# Side-chain replacements in a minibinder against a Heliobacterium nucleotidyltransferase domain

A binder for this site has to cover exposed hydrophobic side chains while accommodating the charged and polar groups around them. Burying the former is generally favorable, whereas taking water from the latter is costly unless they gain a partner. The target is a polymerase beta nucleotidyltransferase domain-containing protein from Heliobacterium, possibly a single domain of it.

Target sequence: MDFYEIKEKSEPILKKYGIVRAYMFGSFARGEQKETSDVDLLIEYGGSKEKLSLFSFVELKEKLEESLQRKVDLTTEMGLTERIRNNVLRDRKLIFDLHEAFTHGNDQ

Starting minibinder, 83 residues: SEEEEELEELKEEAEELMKEIRELYEEAMKKYSGSPEDRRKRRMAEKAFEYVKKRYERLREEKEYRSLVLFLNNVVEQFRKFL

This is the structural model for those sequences.
């Protein structure tokens, strides 16, 4: 499973849960993934509620894991620790942006 | 030092919060025990608690105790609303 397959399978699920931007980071973003590697995603919620609830977050994680058939580690920017923040921001690759998705789709 | 003492207090607070979360989780397992809808709520509580345990250990390992306490306080609030 590569970057583009993860992007394709995750987009409809992310959109359904009110995610407006998502990045992949970690081993998959660096091309260093192994068969057992988790998919690491950084998500940005833009739904009408104040924030994504713990239970909706876990449901989203479960749906992504079902689609990608592997473990998914979801993180929000507020959930990033100081120790890993710089590494995540350096390694991340955009996989979903609600505004860019509309623009890209219209441009073909 | 005062900083080291503060970090130890945050670690102890996190441990206390985690005990409370386990109790709330166990209460949810007892409360949601019968109907098909209860099974869905049980499954949600189980998955949420699994996520909380994993994140608790990760933040402890990274010594991110302030972030850990903030996270666990939110988890307690969420589980109380869930019940």
């Amino acid at each position: 499973m590569d970057f583009y397959e993860i992007k394709e399978k995750s987009e409809p699920i992310l959109k359904k849960y009110g995610i407006v931007r998502a990045y992949m980071f970690g081993s998959f973003a660096r091309g260093e993934q192994k068969e057992t590697s988790d998919v690491d995603l950084l998500i940005e919620y833009g739904g009408s509620k104040e924030k994504l609830s713990l239970f909706s977050f876990v449901e989203l994680k479960e749906k992504l894991e079902e689609s990608l058939q592997r473990k998914v580690d979801l993180t929000t920017e507020m959930g990033l620790t100081e120790r890993i923040r710089n590494n995540v921001l350096r390694d991340r690759k955009l996989i979903f942006d609600l505004h860019e998705a509309f623009t890209h789709g219209n441009d073909q | 030092s005062e900083e080291e003492e503060e970090l130890e207090e945050l670690k102890e607070e996190a441990e206390e919060l985690m005990k409370e979360i386990r109790e709330l989780y166990e209460e949810a397992m007892k409360k949601y025990s019968g109907s098909p809808e209860d099974r869905r709520k049980r499954r949600m509580a189980e998955k949420a608690f699994e996520y909380v345990k994993k994140r608790y250990e990760r933040l402890r390992e990274e010594k991110e105790y302030r972030s850990l306490v903030l996270f666990l306080n939110n988890v307690v609030e969420q589980f109380r609303k869930f019940l």

All structures and binding outcomes here are computational predictions, and none is supported by experiment.

Initially, the binder's second and third helices surround target Leu54 and Phe55, while the end of the second helix approaches the target loop holding Thr81 and Arg83. Each candidate is made from, and compared with, the reference, meaning the best design so far. Headings give binder positions.

## Glu20Gln, Ala48Met and Glu64Ala

Together, these replacements are predicted to be severely damaging, and the candidate cannot be placed reliably on the target. In the reference, binder Ala48 lies against target Leu54 and Phe55, binder Glu64 touches target Thr81, and binder Glu20 has no stable partner. Methionine may crowd the interface, but its effect is not isolated.

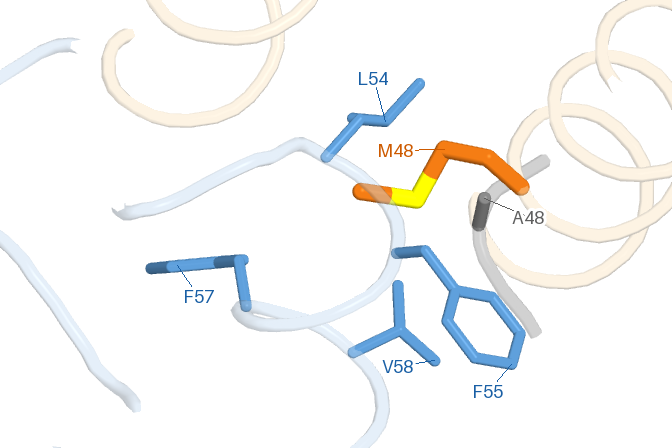
Binder Ala48Met beside target Leu54, Phe55, Phe57 and Val58, with the old side chain gray, the new one orange and target residues blue. Each close-up shows one of several predicted models, with close polar atoms joined by dashes; some don't hold up in repeat predictions, and the text doesn't count them.

## Glu62Gln

Predicted affinity is essentially unchanged. Binder Glu62 hydrogen-bonds to target Thr81 and rests against Arg83, whereas the neutral amide only grazes them. Elsewhere, the salt bridge from binder Arg43 to the target's own Glu62 disappears. These interactions seem to contribute little in this setting, and the reference stays.

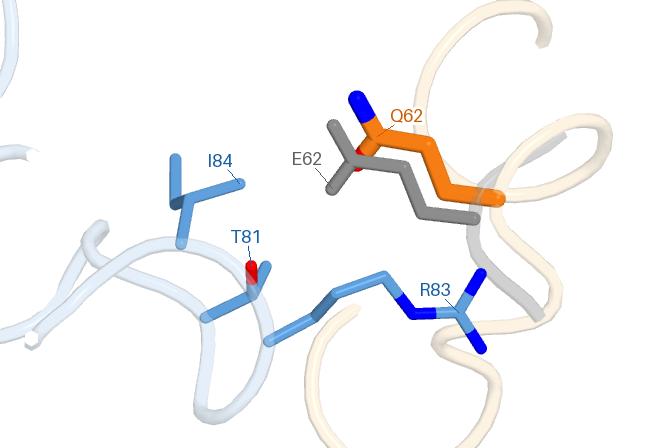
Binder Glu62Gln with target Thr81, Arg83 and Ile84.

## Arg43Lys, Ala48Gly and Phe79Trp

This candidate is predicted to bind far more weakly, with no dependable binding geometry. It alters binder Arg43, which pairs with target Glu62, and binder Ala48 and Phe79, which cover target Leu54 and Phe55. Glycine can destabilize a helix and tryptophan needs extra room, but the cause remains unresolved.

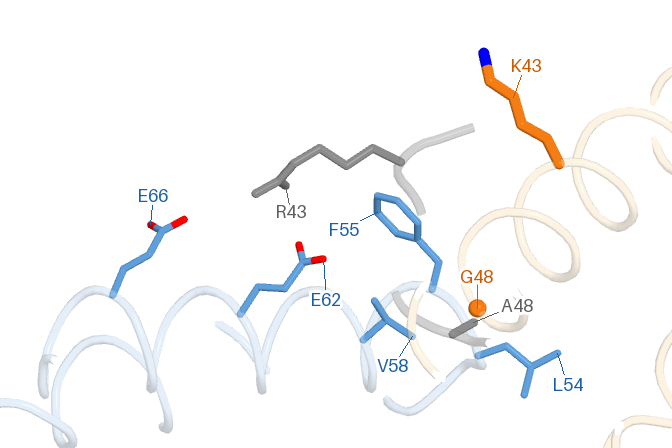
Binder Ala48Gly and Arg43Lys with target Leu54, Phe55, Val58, Glu62 and Glu66.

## Glu64Arg

Predicted affinity falls, and the binder's placement becomes uncertain. Binder Glu64 touches target Thr81 near the like-charged Glu82, so reversing its charge might seem attractive. Target Arg83 is also in that loop and could repel arginine, although no reliable contacts are available to test this explanation.

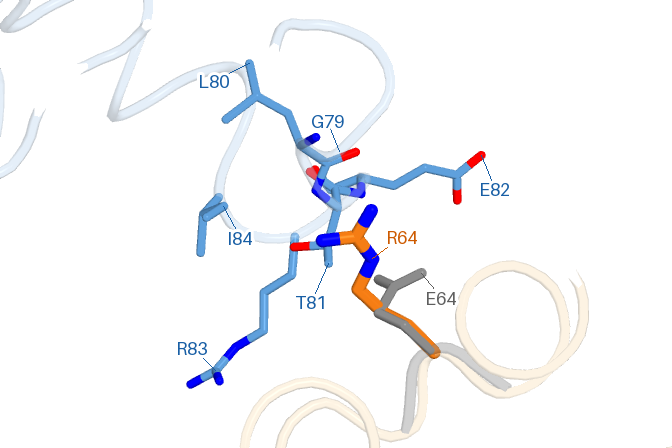
Binder Glu64Arg, superimposed on the reference pose, beside the target segment from Gly79 to Ile84.

## Lys47Arg, Tyr51Leu and Glu62His

The combination is predicted to be tolerated, without displacing the reference. Binder Arg47 retains contact with target Val58 and adds salt bridges to Glu62 and Glu65. Binder Leu51 covers target Leu54 and Phe57 as tyrosine does, while binder His62 disengages from target Thr81 and Arg83. Gains and losses may cancel.

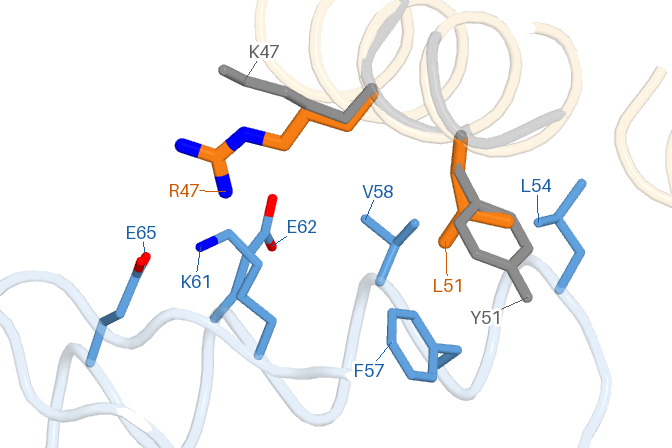
Binder Lys47Arg and Tyr51Leu with target Leu54, Phe57, Val58, Lys61, Glu62 and Glu65, the old binder superimposed on the new pose.

## Leu59Met

Predicted binding holds level, and leucine is retained. Binder Leu59 only brushes target Thr81 and methionine finds no lasting partner, consistent with a peripheral position.

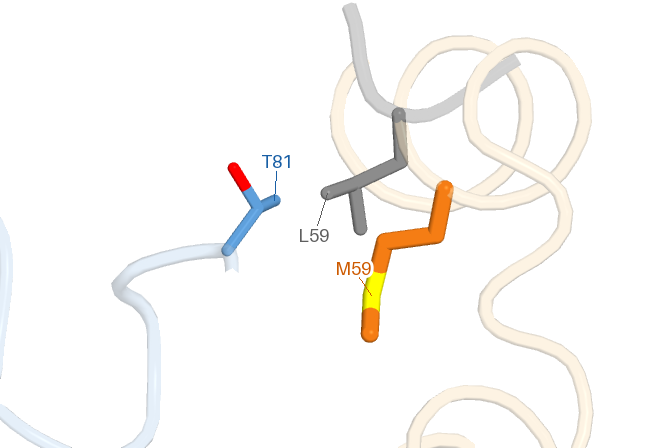
Binder Leu59Met near target Thr81.

## Arg55Met

The candidate is predicted to bind more tightly and becomes the reference. Binder Arg55 lies against target Gly79 and hydrogen-bonds to its backbone; methionine keeps the contact without the bond. Glycine leaves room for a close approach, and a flexible nonpolar chain may fill that space without the cost of partly burying a charge.

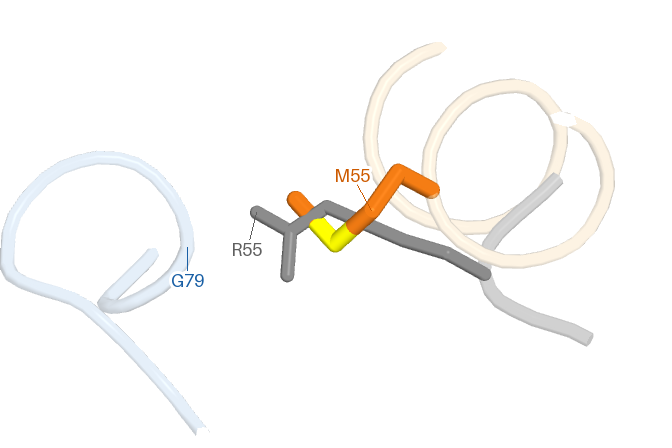
Binder Arg55Met against target Gly79.

## Phe71Met

This replacement is predicted to be damaging. Both binder side chains touch target Met78, so the contact partners alone do not explain the loss. A rigid aromatic ring plausibly supports the target's methionine, or the binder's own helices, better than a flexible chain.

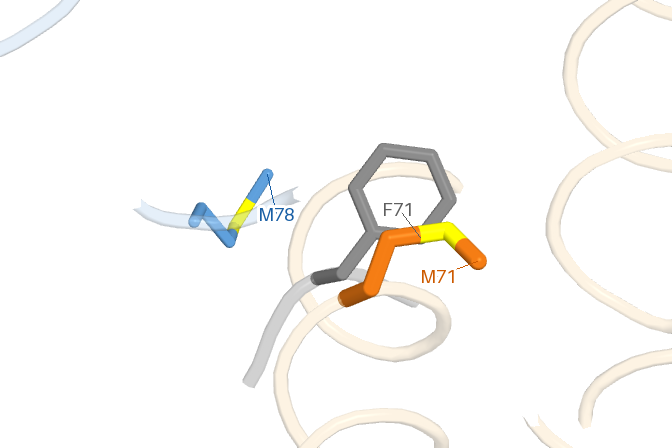
Binder Phe71Met against target Met78.

## Glu62Asp

Predicted affinity rises, and aspartate is carried forward. In the current reference, binder Glu62 hydrogen-bonds to target Thr81 and makes both a salt bridge and a backbone hydrogen bond with Arg83. Aspartate preserves all but the backbone bond. Being shorter, it may hold its carboxylate in place with less loss of conformational freedom.

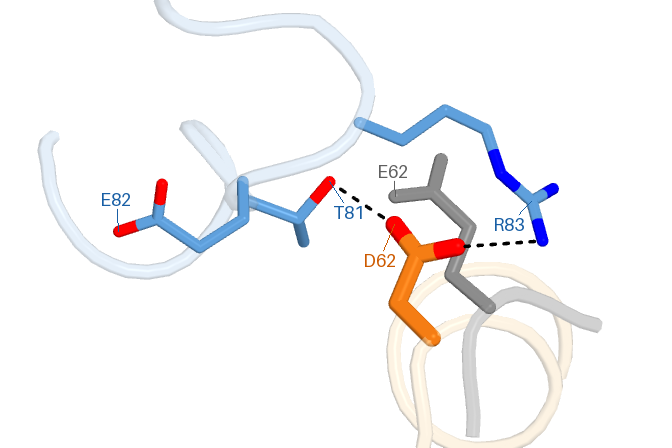
Binder Glu62Asp with target Thr81, Glu82 and Arg83.

## Glu61Ile

No appreciable change in affinity is predicted, so the reference stands. Binder Glu61 scarcely reaches target Arg83, and isoleucine makes no persistent contact. Unlike its neighbor, this position appears to lie outside the working interface.

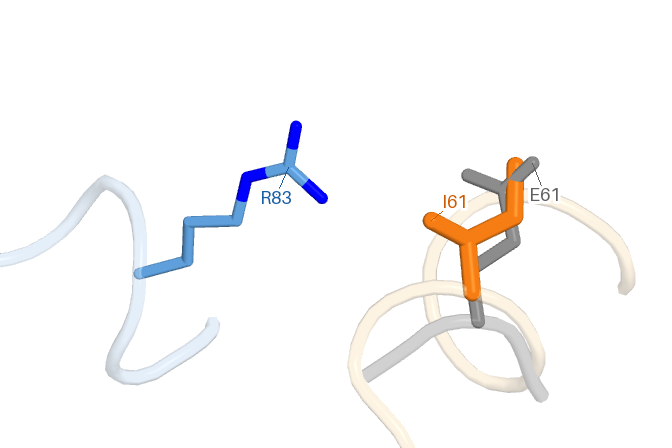
Binder Glu61Ile near target Arg83.

## Tyr51Glu, Gln78His and Phe82Tyr

These replacements are predicted to be neutral overall and are not adopted. Binder Glu51 keeps target Phe57 but exchanges Leu54 for Lys61, while binder His78 shifts from target Ser53 and Leu54 to Leu54 and Phe55. Binder Tyr82 and Phe79 draw away from target Phe55 as binder Leu83 moves in, suggesting that coverage is redistributed.

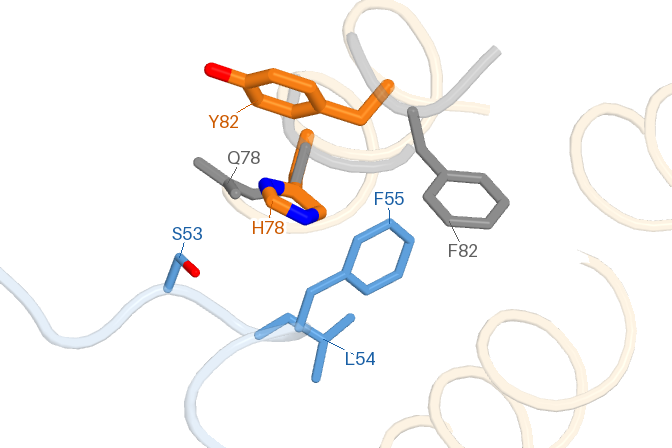
Binder Gln78His and Phe82Tyr with target Ser53, Leu54 and Phe55.

## Phe71Val, Asn74Tyr and Phe82Tyr

Weaker binding is predicted for this candidate. Binder Val71 and Tyr82 still touch target Met78 and Phe55, respectively, and the previously unengaged position 74 gains a hydrogen bond to the backbone of target Leu52. However, binder Lys47 loses target Val58 and binder Tyr51 loses target Leu54. Removing the ring at 71 is a plausible contributor, given Phe71Met, but is not isolated here.

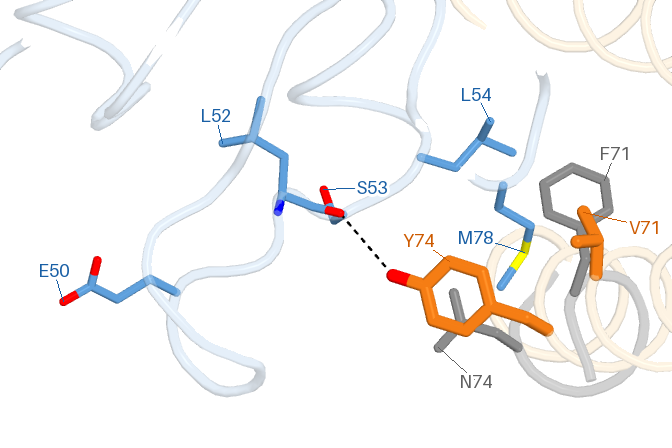
Binder Asn74Tyr and Phe71Val with target Glu50, Leu52, Ser53, Leu54 and Met78.

## Asp62Trp

Predicted affinity falls. Binder Trp62 leans on target Ile84, giving up the hydrogen bond to Thr81 and the salt bridge to Arg83, and binder Phe71 separates from target Met78. The bulky indole probably both forfeits aspartate's polar fit and disturbs neighboring packing.

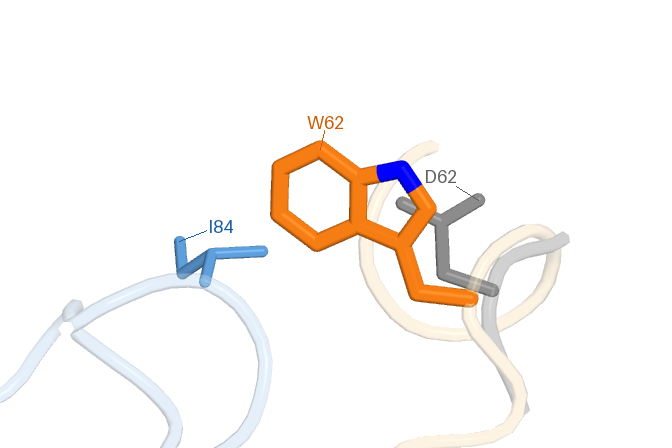
Binder Asp62Trp near target Ile84, the old binder superimposed on the new pose.

## Lys47Gln

The replacement is predicted to be tolerated, with no gain to carry forward. In this reference, binder Lys47 touches target Val58 and forms a salt bridge with target Glu62; glutamine keeps only the Val58 contact. The positive charge thus appears dispensable.

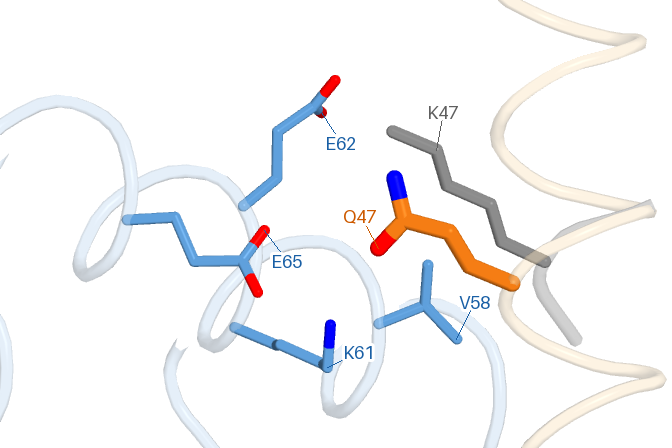
Binder Lys47Gln with target Val58, Lys61, Glu62 and Glu65.

## Lys47Met, Tyr51His and Gln78Asp

This set is predicted to be advantageous and enters the reference. Binder Met47 lies along target Val58 and Glu62 without the salt bridge, and binder His51 keeps target Phe57 but releases Leu54. Binder Asp78 retains glutamine's contacts with target Ser53 and Leu54, adding Phe55, a salt bridge to Lys51 and a hydrogen bond to the Leu54 backbone.

Carboxylates suit the free backbone NH groups at the start of a helix, which may apply here. Binder Arg40 also gains salt bridges to target Glu59 and Glu62. No single replacement can be credited.

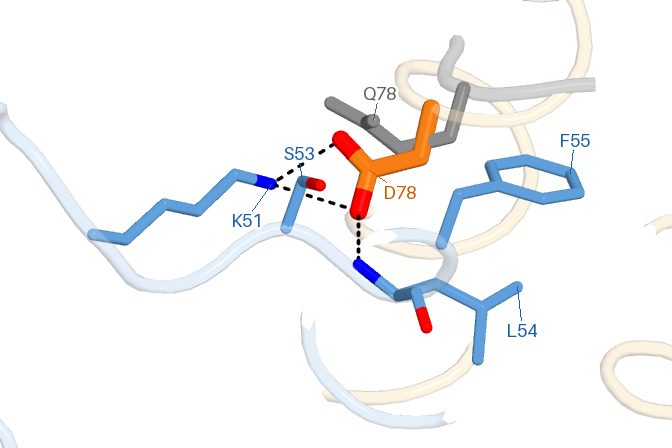
Binder Gln78Asp with target Lys51, Ser53, Leu54 and Phe55.

## Leu7Arg

Predicted affinity stays about the same, as fits a first-helix position where neither residue engages the target consistently. Binder Leu7 remains.

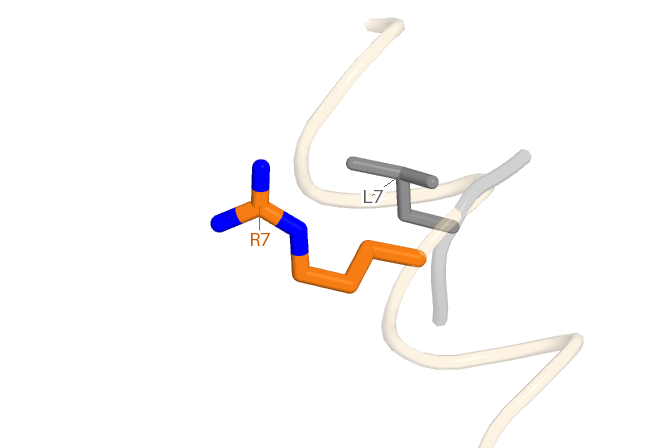
Binder Leu7Arg, with no target residue close enough to draw.

## Phe71Lys

Predicted affinity falls sharply. Lysine makes only glancing contact with target Met78, the ring's former partner. Binder Met55 also loses target Met78 and Gly79, and binder Asp62 loses its hydrogen bond to target Thr81. Despite new contacts elsewhere, the pattern suggests that phenylalanine organizes this side of the interface.

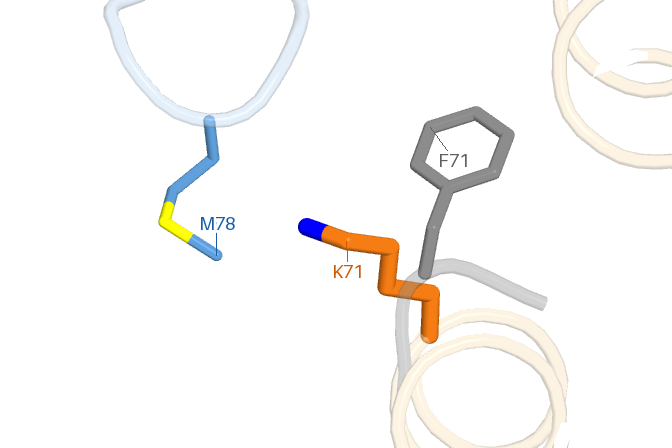
Binder Phe71Lys beside target Met78.

## Ala48Leu

The candidate is predicted to bind more weakly. Leucine keeps alanine's contacts with target Leu54 and Phe55 and adds Val58, but binder Val52 loses target Leu54 and binder Met55 loses target Met78 and Gly79. The extra volume may wedge the second helix away from its other partners.

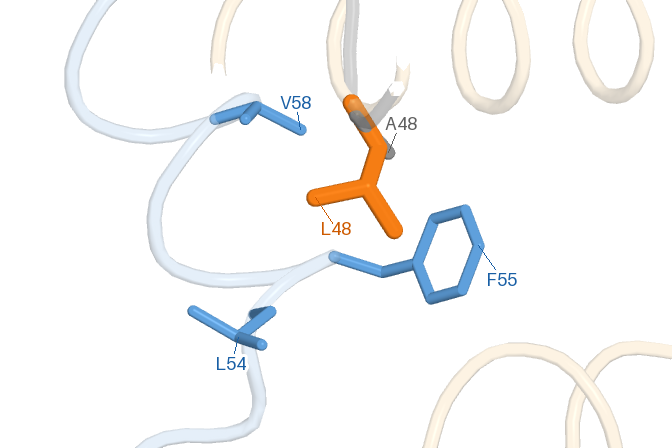
Binder Ala48Leu with target Leu54, Phe55 and Val58.

## Final design and what the predictions favor

The best design carries Lys47Met, Tyr51His, Arg55Met, Glu62Asp and Gln78Asp. It is predicted to bind much more tightly than the starting design, with a confidently modelled interface.

Final sequence: SEEEEELEELKEEAEELMKEIRELYEEAMKKYSGSPEDRRKRRMAEMAFEHVKKMYERLREDKEYRSLVLFLNNVVEDFRKFL

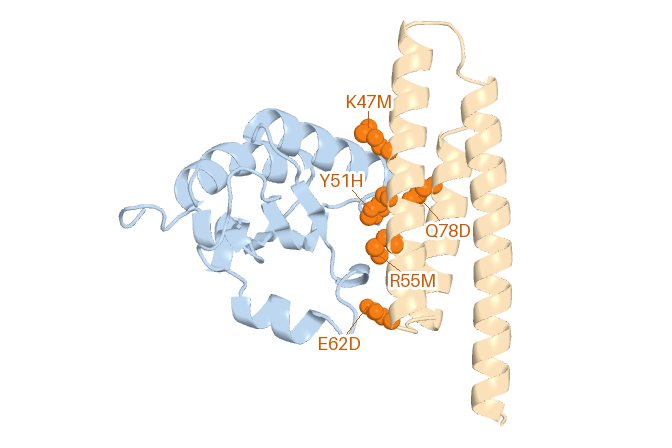
The final complex, with the target pale blue, the binder pale orange and side chains that differ from the start as orange spheres.

The predictions favor nonpolar coverage of target Leu54 and Phe55, supplied by binder Met44, Ala48, Val52, Val75, Phe79 and Phe82. Position 48 appears to need a small side chain, with alanine faring best of those tried. Around target Met78 and Gly79, the preferred binder residues are an aromatic Phe71 and an uncharged Met55.

At the polar margins, the predictions favor a short carboxylate at binder position 62, facing target Thr81 and Arg83. Binder Asp78 near target Lys51, Met47 over Val58 and His51 against Phe57 are supported only as a group. Binder Arg40 and Arg43 complement the target's acidic residues, though their individual value is untested.

The changes to avoid, on these predictions, are bulk at binder positions 48 and 62, arginine at 64, and loss of the ring at 71, especially to lysine.